A phenylalanine on one helix of the cell division protein ZapA, from Gammaproteobacteria, offered an aromatic face within a site rich in charged side chains. The binder set against it was an antibody Fv. Its structures, and each rise or fall in binding, came from computation and were never checked by experiment.

Target sequence: MEKSKVDINILGQDVSVMCTDDEKRILLKSRDRIVAEAEKVKEQTKNVGHDYFLVLVLLNIAGSDIKNQIKLDELSSVEKSLDIINEKIEEALK

Starting design: VH: QVKLVESGGGVVQPGRSLRLSCEASGFTLDDDAMHWVRQAPGKGLEWVAVIYFVTDLKYYADSVKGRFTISRDNSKNTVFMQMDSLRAEDTAVYYCHRMILIDGRWFSYWGQGTLVTVSS VL: DIQMTQSPSTLSASVGDRVTITCRASQSISKSLAWYQQKAGKAPKLLIYKASSLQSGVPSRFSGSGSETDFTLTISSLQPDDVATYYCQQTFLAPYTFGQGTKVEIK

Structure prediction before any mutation:
Amino acid sequence: MEKSKVDINILGQDVSVMCTDDEKRILLKSRDRIVAEAEKVKEQTKNVGHDYFLVLVLLNIAGSDIKNQIKLDELSSVEKSLDIINEKIEEALK
Amino acid sequence: QVKLVESGGGVVQPGRSLRLSCEASGFTLDDDAMHWVRQAPGKGLEWVAVIYFVTDLKYYADSVKGRFTISRDNSKNTVFMQMDSLRAEDTAVYYCHRMILIDGRWFSYWGQGTLVTVSS
Amino acid sequence: DIQMTQSPSTLSASVGDRVTITCRASQSISKSLAWYQQKAGKAPKLLIYKASSLQSGVPSRFSGSGSETDFTLTISSLQPDDVATYYCQQTFLAPYTFGQGTKVEIK
């Protein structure tokens, strides 16, 4: 429950957040992810305004999140099927 | 007290390799980043590479991409730069540079630099 | 790559003069700009970060301004200790490019 102030800079914006140690680790990884996505967008665009650039970065991150959620839903369905098969195998071996 | 000390510079022939070290004291390699910046004799500053410590994310200037590799060893509190296929235009003083954000303020630390001379 | 164009290349001024150095980015970098001072034979020293924030221990005669693409370093009253080369650097996205430098001399 112990929180401390964490200062980070993301694409020129200073952000202060009160975080536990676990939350700080996630926050710093998130900053690095945003930097990496911004670097990709920079290589794919030319002479766009700053606000438009940020929207493109947001779209990339949000799109990746949607794709990951779809994959998680697929894995959950497979996991349920494997659980059923394992139950049937365990019953047969008794 | 924060301190950065570069080492590993010297005179080498074109096509050869050198490994630079940047030993840090007064902080650990666990947040923010470390940069390499170089300065050819009589010339301006040129940014070379960065390593972000949390995720090991790395970027390079186009002039060195594919030839230089930035890395670190946390047990030695040291950042390295492996420089392969050296060219005459790589002749420079090489600095390690750290910027950190503490309590809303940025702090900047530079080493003293190490000279790399690439000549035949 | 974000190009940084710094002017003038050389500047000569008298003690007490107001000195202005400019830096222009090829695309918007918001306020992600730093100014450094480098004296002969020494490593650079940070003067200004985030375009206008004065680094601790830097004399108040130094100031920075600007946003997006156009930035200025000002020395309100030039002192002999200010003889140096000054560099801007964009700190927005890699490669974190420097301007070509401005050599400031007393005359």

Numbering runs sequentially along each chain. Antibody residues are marked VH or VL, and unmarked residues belong to ZapA.

At the start, the third VL loop lay against the target's Phe53 and its surroundings: Leu11, His50, Ala38, Glu39 and Lys42. The second VH loop followed a helix from Leu28 to Glu39, while the third reached strands bearing Lys5, Asp7, Asn9 and Asp14. Each round mutated the running best and was compared with it.

In round 1, VH D31L/I102F lowered computed binding. VH Asp31, in the first loop, had only brushed Lys24, Leu28 and Arg31, and leucine settled against Lys24. VH position 102 grazed Asp7 with either side chain. Nearby, VH Thr55 lost a backbone hydrogen bond to Asp32. Removing an acid near basic residues may have contributed, but the mutations were not separated, and both were dropped.

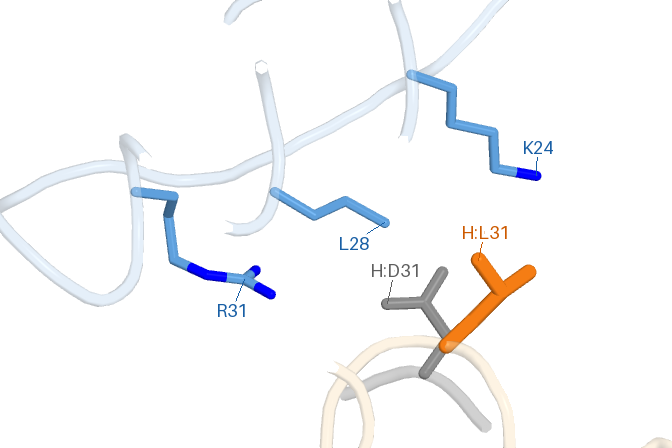
VH D31L near Lys24, Leu28 and Arg31, with the old side chain gray, the new one orange and target residues blue. Throughout, dashed lines are the polar contacts of just the one model drawn; only those that persist from model to model count as bonds in the text.

Round 2 introduced VL S28D, which was predicted to be advantageous. The serine, in the first VL loop, had scarcely reached His50. Aspartate rested against that residue and hydrogen-bonded to its backbone. A short carboxylate is a good acceptor for an exposed backbone amide, which probably explains the gain. This design became the running best.

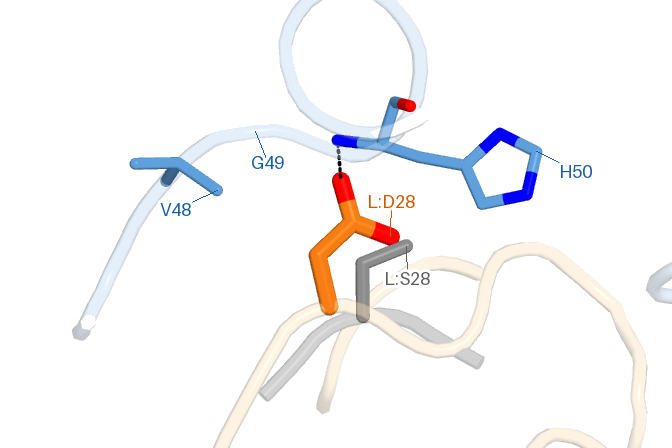
VL S28D beside Val48, Gly49 and His50.

VL S30A, in round 3, left computed binding essentially unchanged. Alanine lay against His50 as serine had, suggesting that the hydroxyl added little. Across the interface, VH Asp32 lost its salt bridge to Arg31 and VH Asp31 gained a backbone hydrogen bond to it. Serine was kept.

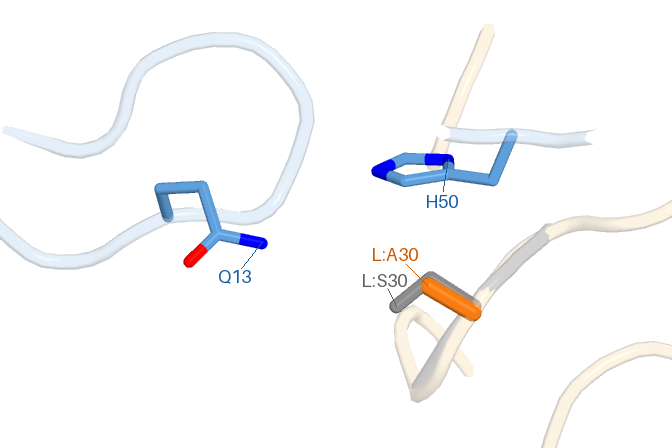
VL S30A with Gln13 and His50.

In round 4, VL F92I was predicted to be tolerated. The phenylalanine, in the third VL loop, had touched Leu11, His50 and Phe53. Isoleucine held the first two and gave up Phe53, so contact between the two phenyl rings appeared dispensable. Without a gain, the mutation was not adopted.

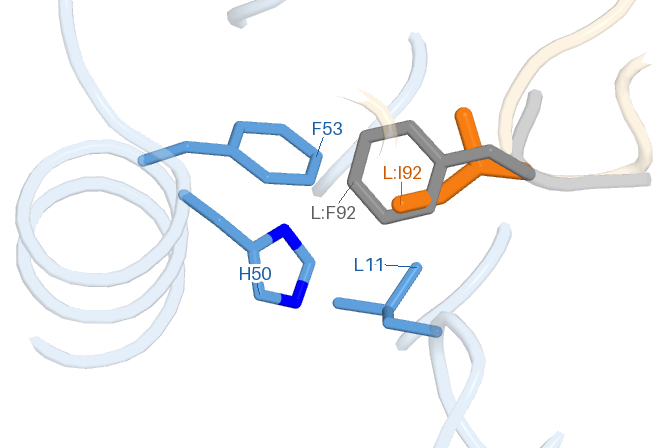
VL F92I among Leu11, His50 and Phe53.

Round 5 combined VH D30Y/Y59E with VL F92Y, and computed binding fell sharply. No reliable pose emerged, so the new contacts were unknown. Previously VH Asp30 had made no lasting contact, VH Tyr59 had leaned on Glu39, and VL Phe92 had occupied a largely nonpolar patch. A glutamate facing Glu39 or a hydroxyl pressed into that patch could each be costly, but these remained conjectures. The variant was discarded.

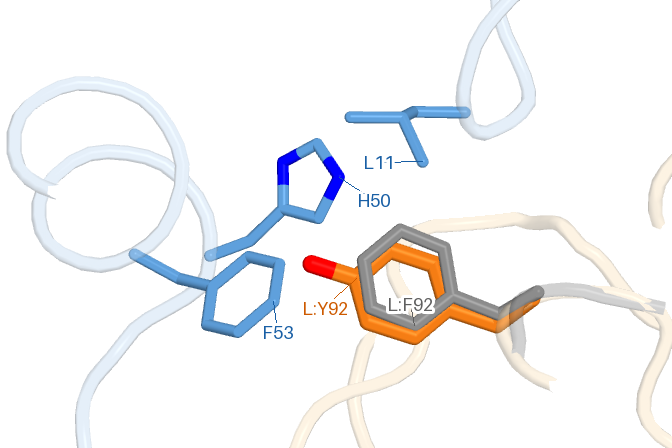
VL F92Y near Leu11, His50 and Phe53, with the variant laid onto the earlier design's pose.

VH V54S with VL S30V, in round 6, was predicted to be damaging. VH Val54 had covered Leu28 and Lys29. Serine retained Leu28 but met Lys29 through a backbone hydrogen bond, while VL Val30 still touched His50. VH Tyr52 and VH Leu57 both slipped off Val35. Thinner nonpolar coverage of the helix was a plausible cause, although the valine could not be cleared, and neither mutation was retained.

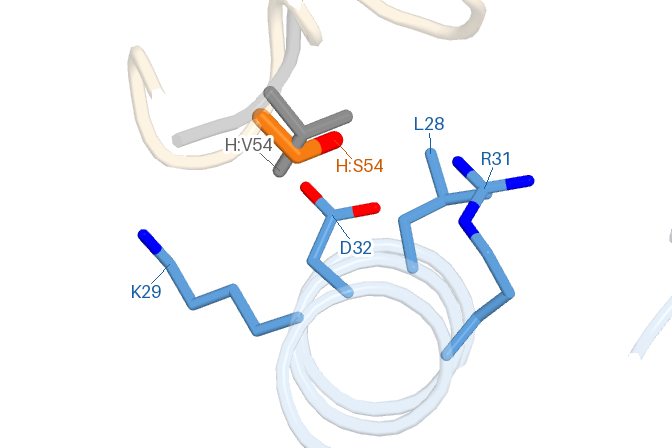
VH V54S against Leu28, Lys29, Arg31 and Asp32.

With VH Y52R and VL Q27W/F92L in round 7, computed binding went up. VH Tyr52 had rested on Val35, whereas arginine formed a salt bridge with Asp32, despite lying close to the like-charged Arg31. VL Gln27 had made no steady contact, but tryptophan spread across Lys42, Thr45, Lys46, Asn47 and Phe53. A broad indole suits such a surface, where lysine methylenes adjoin an aromatic ring.

VL Leu92 kept Leu11 and His50 while releasing Phe53, and VL Asp28 added a backbone hydrogen bond to Asn47. The new packing and ion pair seemed to outweigh the losses, which included the bridge from VH Asp32 to Arg31. No mutation could be credited alone, and all three entered the running best.

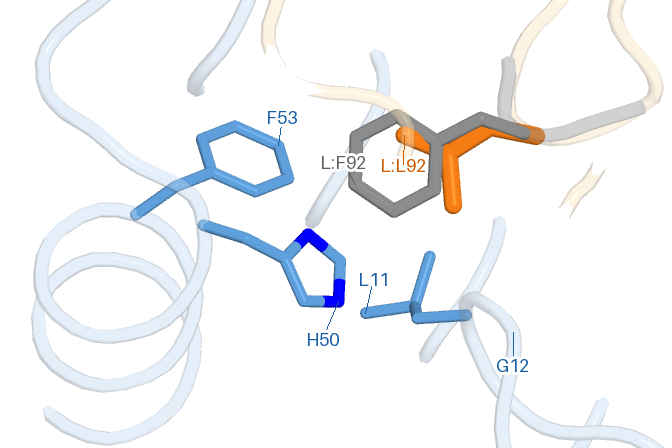
VL F92L with Leu11, Gly12, His50 and Phe53.

Round 8 tried VH V54M, with no appreciable effect on computed binding. Methionine covered Leu28 and Lys29 just as valine had. The position apparently accepted a longer nonpolar chain without rewarding it, and valine stayed.

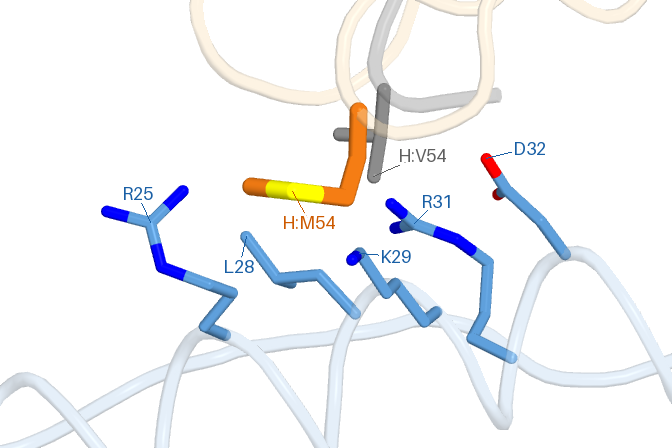
VH V54M beside Arg25, Leu28, Lys29, Arg31 and Asp32.

VH L101M/W106H with VL K50R was predicted to be tolerated in round 9. Methionine reproduced the leucine's contacts with Asp7, Ile8 and Asp14, and arginine preserved the lysine's salt bridge to Asp14. Histidine exchanged the tryptophan's packing on Asn9 for a hydrogen bond to Asp14. These looked like even trades along the strands, and the running best stood.

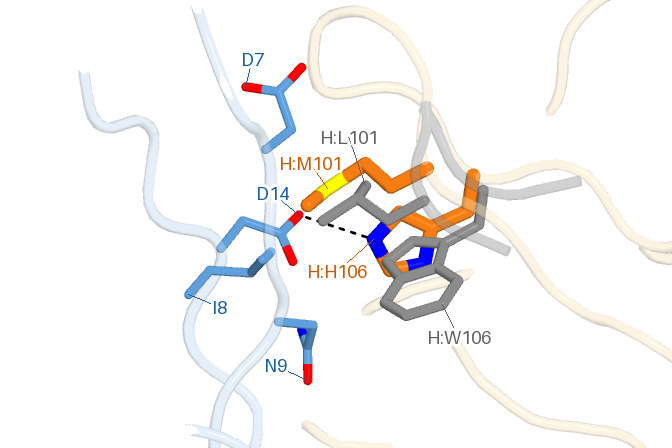
VH L101M/W106H facing Asp7, Ile8, Asn9 and Asp14.

In round 10, VH R52M with VL D28Q sent computed binding down. Methionine still touched Asp32 but could not form the arginine's salt bridge. Glutamine stayed near Asn47 and Gly49, yet bonded to His50 itself in place of its backbone. Either lost interaction could have mattered, and both charged residues were kept.

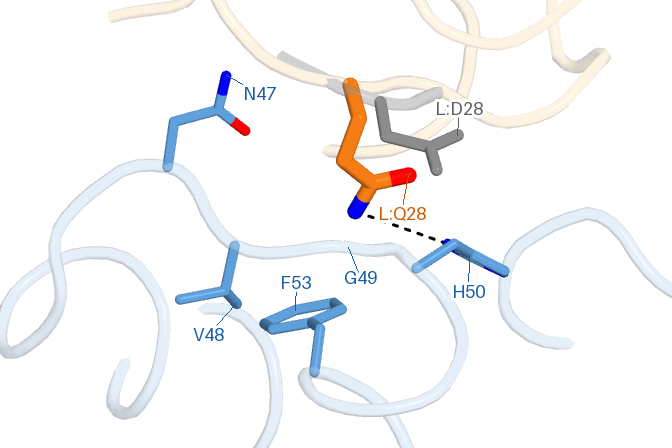
VL D28Q with Asn47, Val48, Gly49, His50 and Phe53.

Round 11 paired VH I102R with VL D28M and was predicted to be damaging. Arginine barely reached Asp7, like the isoleucine before it, and formed no salt bridge. Methionine kept the contacts with Asn47 and Gly49 but lost His50 entirely. This fitted the idea that VL position 28 served best as a short acceptor for the His50 backbone, though the arginine may have shared the blame. The pair was set aside.

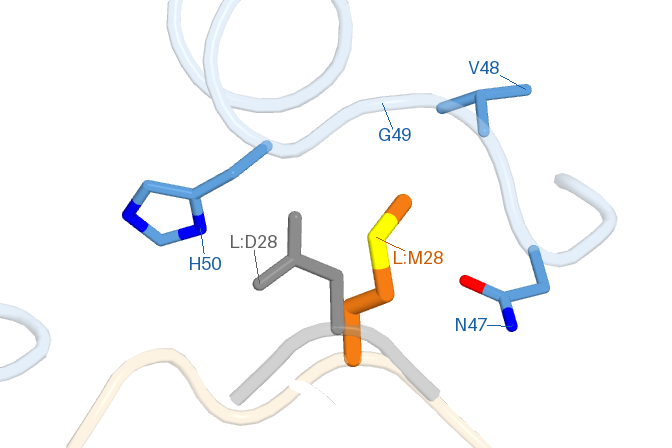
VL D28M beside Asn47, Val48, Gly49 and His50.

For VH D31F/D103E with VL L93E, in round 12, computed binding dropped steeply. The complex could not be modelled with confidence, leaving only the former contacts as a guide. VH Asp31 had by then been paired with Arg31, VH Asp103 had made a backbone hydrogen bond to Asp7, and VL Leu93 had nestled among Ala38, Glu39, Lys42 and Phe53. Losing the ion pair or burying an acid beside Glu39 might have unsettled the interface. None was carried forward.

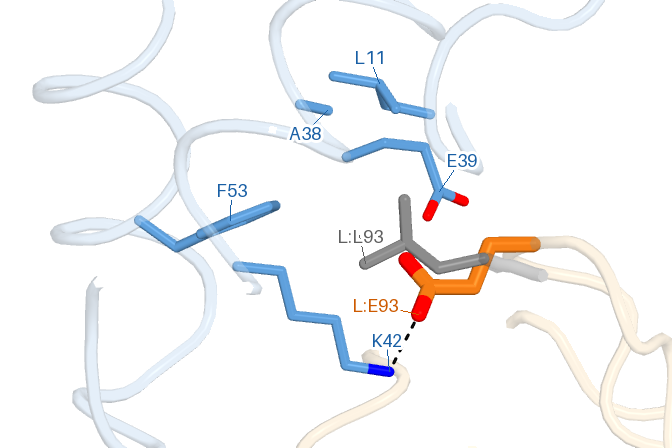
VL L93E among Leu11, Ala38, Glu39, Lys42 and Phe53.

VL T91S/P95G, in round 13, was predicted to be advantageous. Neither threonine nor serine touched the target steadily, and glycine merely grazed Glu39 where proline had grazed Lys42. VL Leu92 even lost His50, and VL Lys50 stopped packing on Asp14 while keeping its salt bridge. The contacts did not explain the gain, although smaller residues may have let the third VL loop settle more comfortably. Both joined the running best.

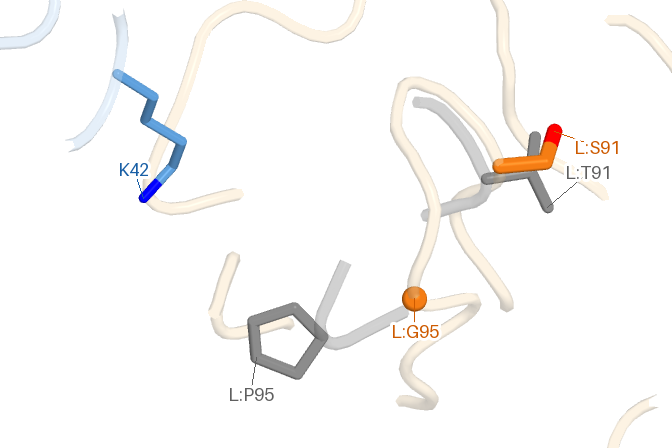
VL P95G/T91S near Lys42.

Round 14 brought VH D31H/Y59I/I102M, and computed binding declined. Histidine kept the aspartate's contact with Leu28 but not its salt bridge to Arg31. Isoleucine fell short of Glu39, which tyrosine had reached, and methionine at VH position 102 remained marginal to Asp7. The two lost contacts offered the likeliest explanation, and the variant was dropped.

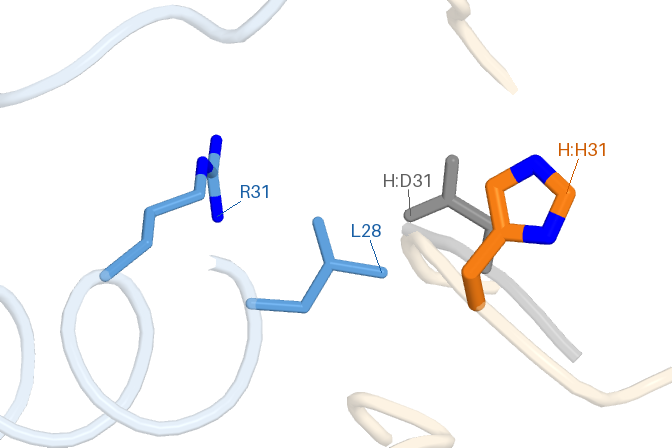
VH D31H with Leu28 and Arg31.

In round 15, VH Y59F with VL S30Y was predicted to be neutral. Phenylalanine kept Glu39 and added Ala36, suggesting that the tyrosine hydroxyl was not needed. VL Tyr30 extended beyond His50 to Gly12 and Gln13. The wider contact brought no net benefit, so the running best was unchanged.

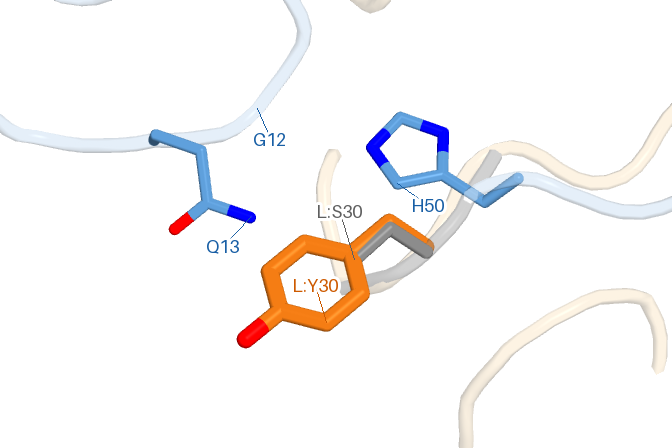
VL S30Y against Gly12, Gln13 and His50.

VL L93R, in round 16, was predicted to be severely damaging. Leucine had fitted among Ala38, Glu39, Lys42 and Phe53, whereas arginine touched only Lys42, a residue of like charge. VH Asp103 also lost its salt bridge to Lys5, and new hydrogen bonds from VL Trp27 and VH Trp106 did not compensate. Because the mutation stood alone, it gave the clearest sign that this recess preferred a nonpolar occupant. Leucine was retained.

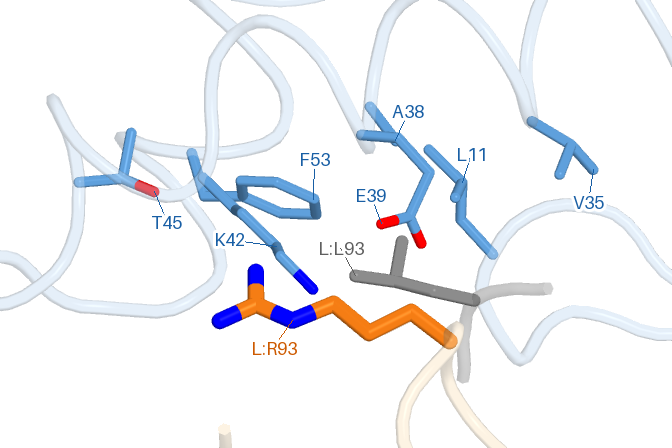
VL L93R with Leu11, Val35, Ala38, Glu39, Lys42, Thr45 and Phe53.

Round 17 tested VH L57I/D103L with VL L92F, and computed binding held about level. Isoleucine loosened the contact of VH position 57 with Asp32. VH Leu103 kept the backbone hydrogen bond to Asp7, shedding both the salt bridge to Lys5 and the repulsion from Asp7. VL Phe92 regained His50 and Phe53, but VL Leu93 lost Phe53. Gains and losses may have cancelled, and the mutations were not adopted.

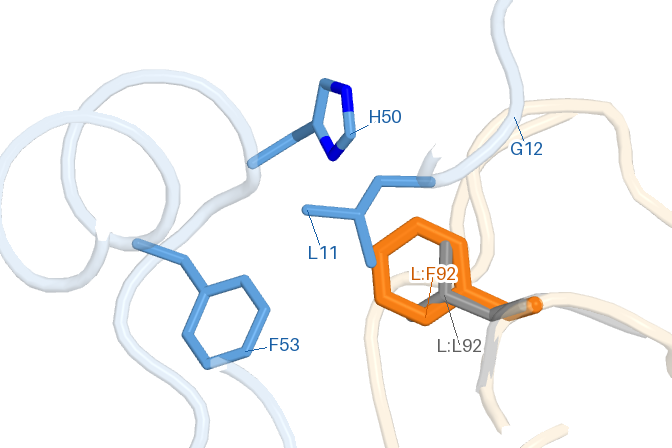
VL L92F among Leu11, Gly12, His50 and Phe53.

The best design overall was therefore that of round 13, carrying VH Y52R and VL Q27W/S28D/T91S/F92L/P95G. Its predicted binding was far better than that of the start, and its interface was modelled with confidence.

Final design: VH: QVKLVESGGGVVQPGRSLRLSCEASGFTLDDDAMHWVRQAPGKGLEWVAVIRFVTDLKYYADSVKGRFTISRDNSKNTVFMQMDSLRAEDTAVYYCHRMILIDGRWFSYWGQGTLVTVSS VL: DIQMTQSPSTLSASVGDRVTITCRASWDISKSLAWYQQKAGKAPKLLIYKASSLQSGVPSRFSGSGSETDFTLTISSLQPDDVATYYCQQSLLAGYTFGQGTKVEIK

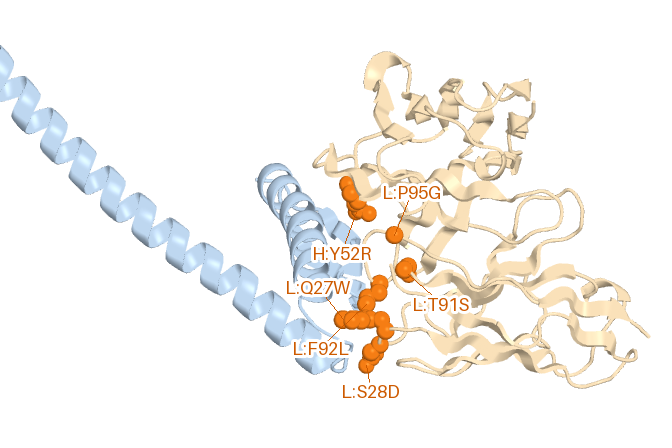
The whole final complex, with the target pale blue, the binder pale orange and side chains that differ from the start as orange spheres.

For this target, the predictions favored nonpolar contact around Phe53, edged by well-placed polar groups. The firmest preferences were leucine at VL position 93 and aspartate at VL position 28, reaching the His50 backbone. Tryptophan at VL position 27 and arginine at VH position 52, paired with Asp32, were favored as part of a group, as were the small residues at VL positions 91 and 95. Less directly, the results supported an acid at VH position 31 for Arg31, a nonpolar side chain at VH position 54 over Leu28, and an aromatic ring at VH position 59 against Glu39. VL position 92 accepted leucine, isoleucine or phenylalanine beside Leu11, and VL position 50 accepted either lysine or arginine opposite Asp14.

The predictions weighed against charge at VL position 93 above all, and against giving up the polar contacts to His50, Asp32 or Arg31. Added bulk at VH position 54 or VL position 30 offered no computed advantage, even where it touched more of the target.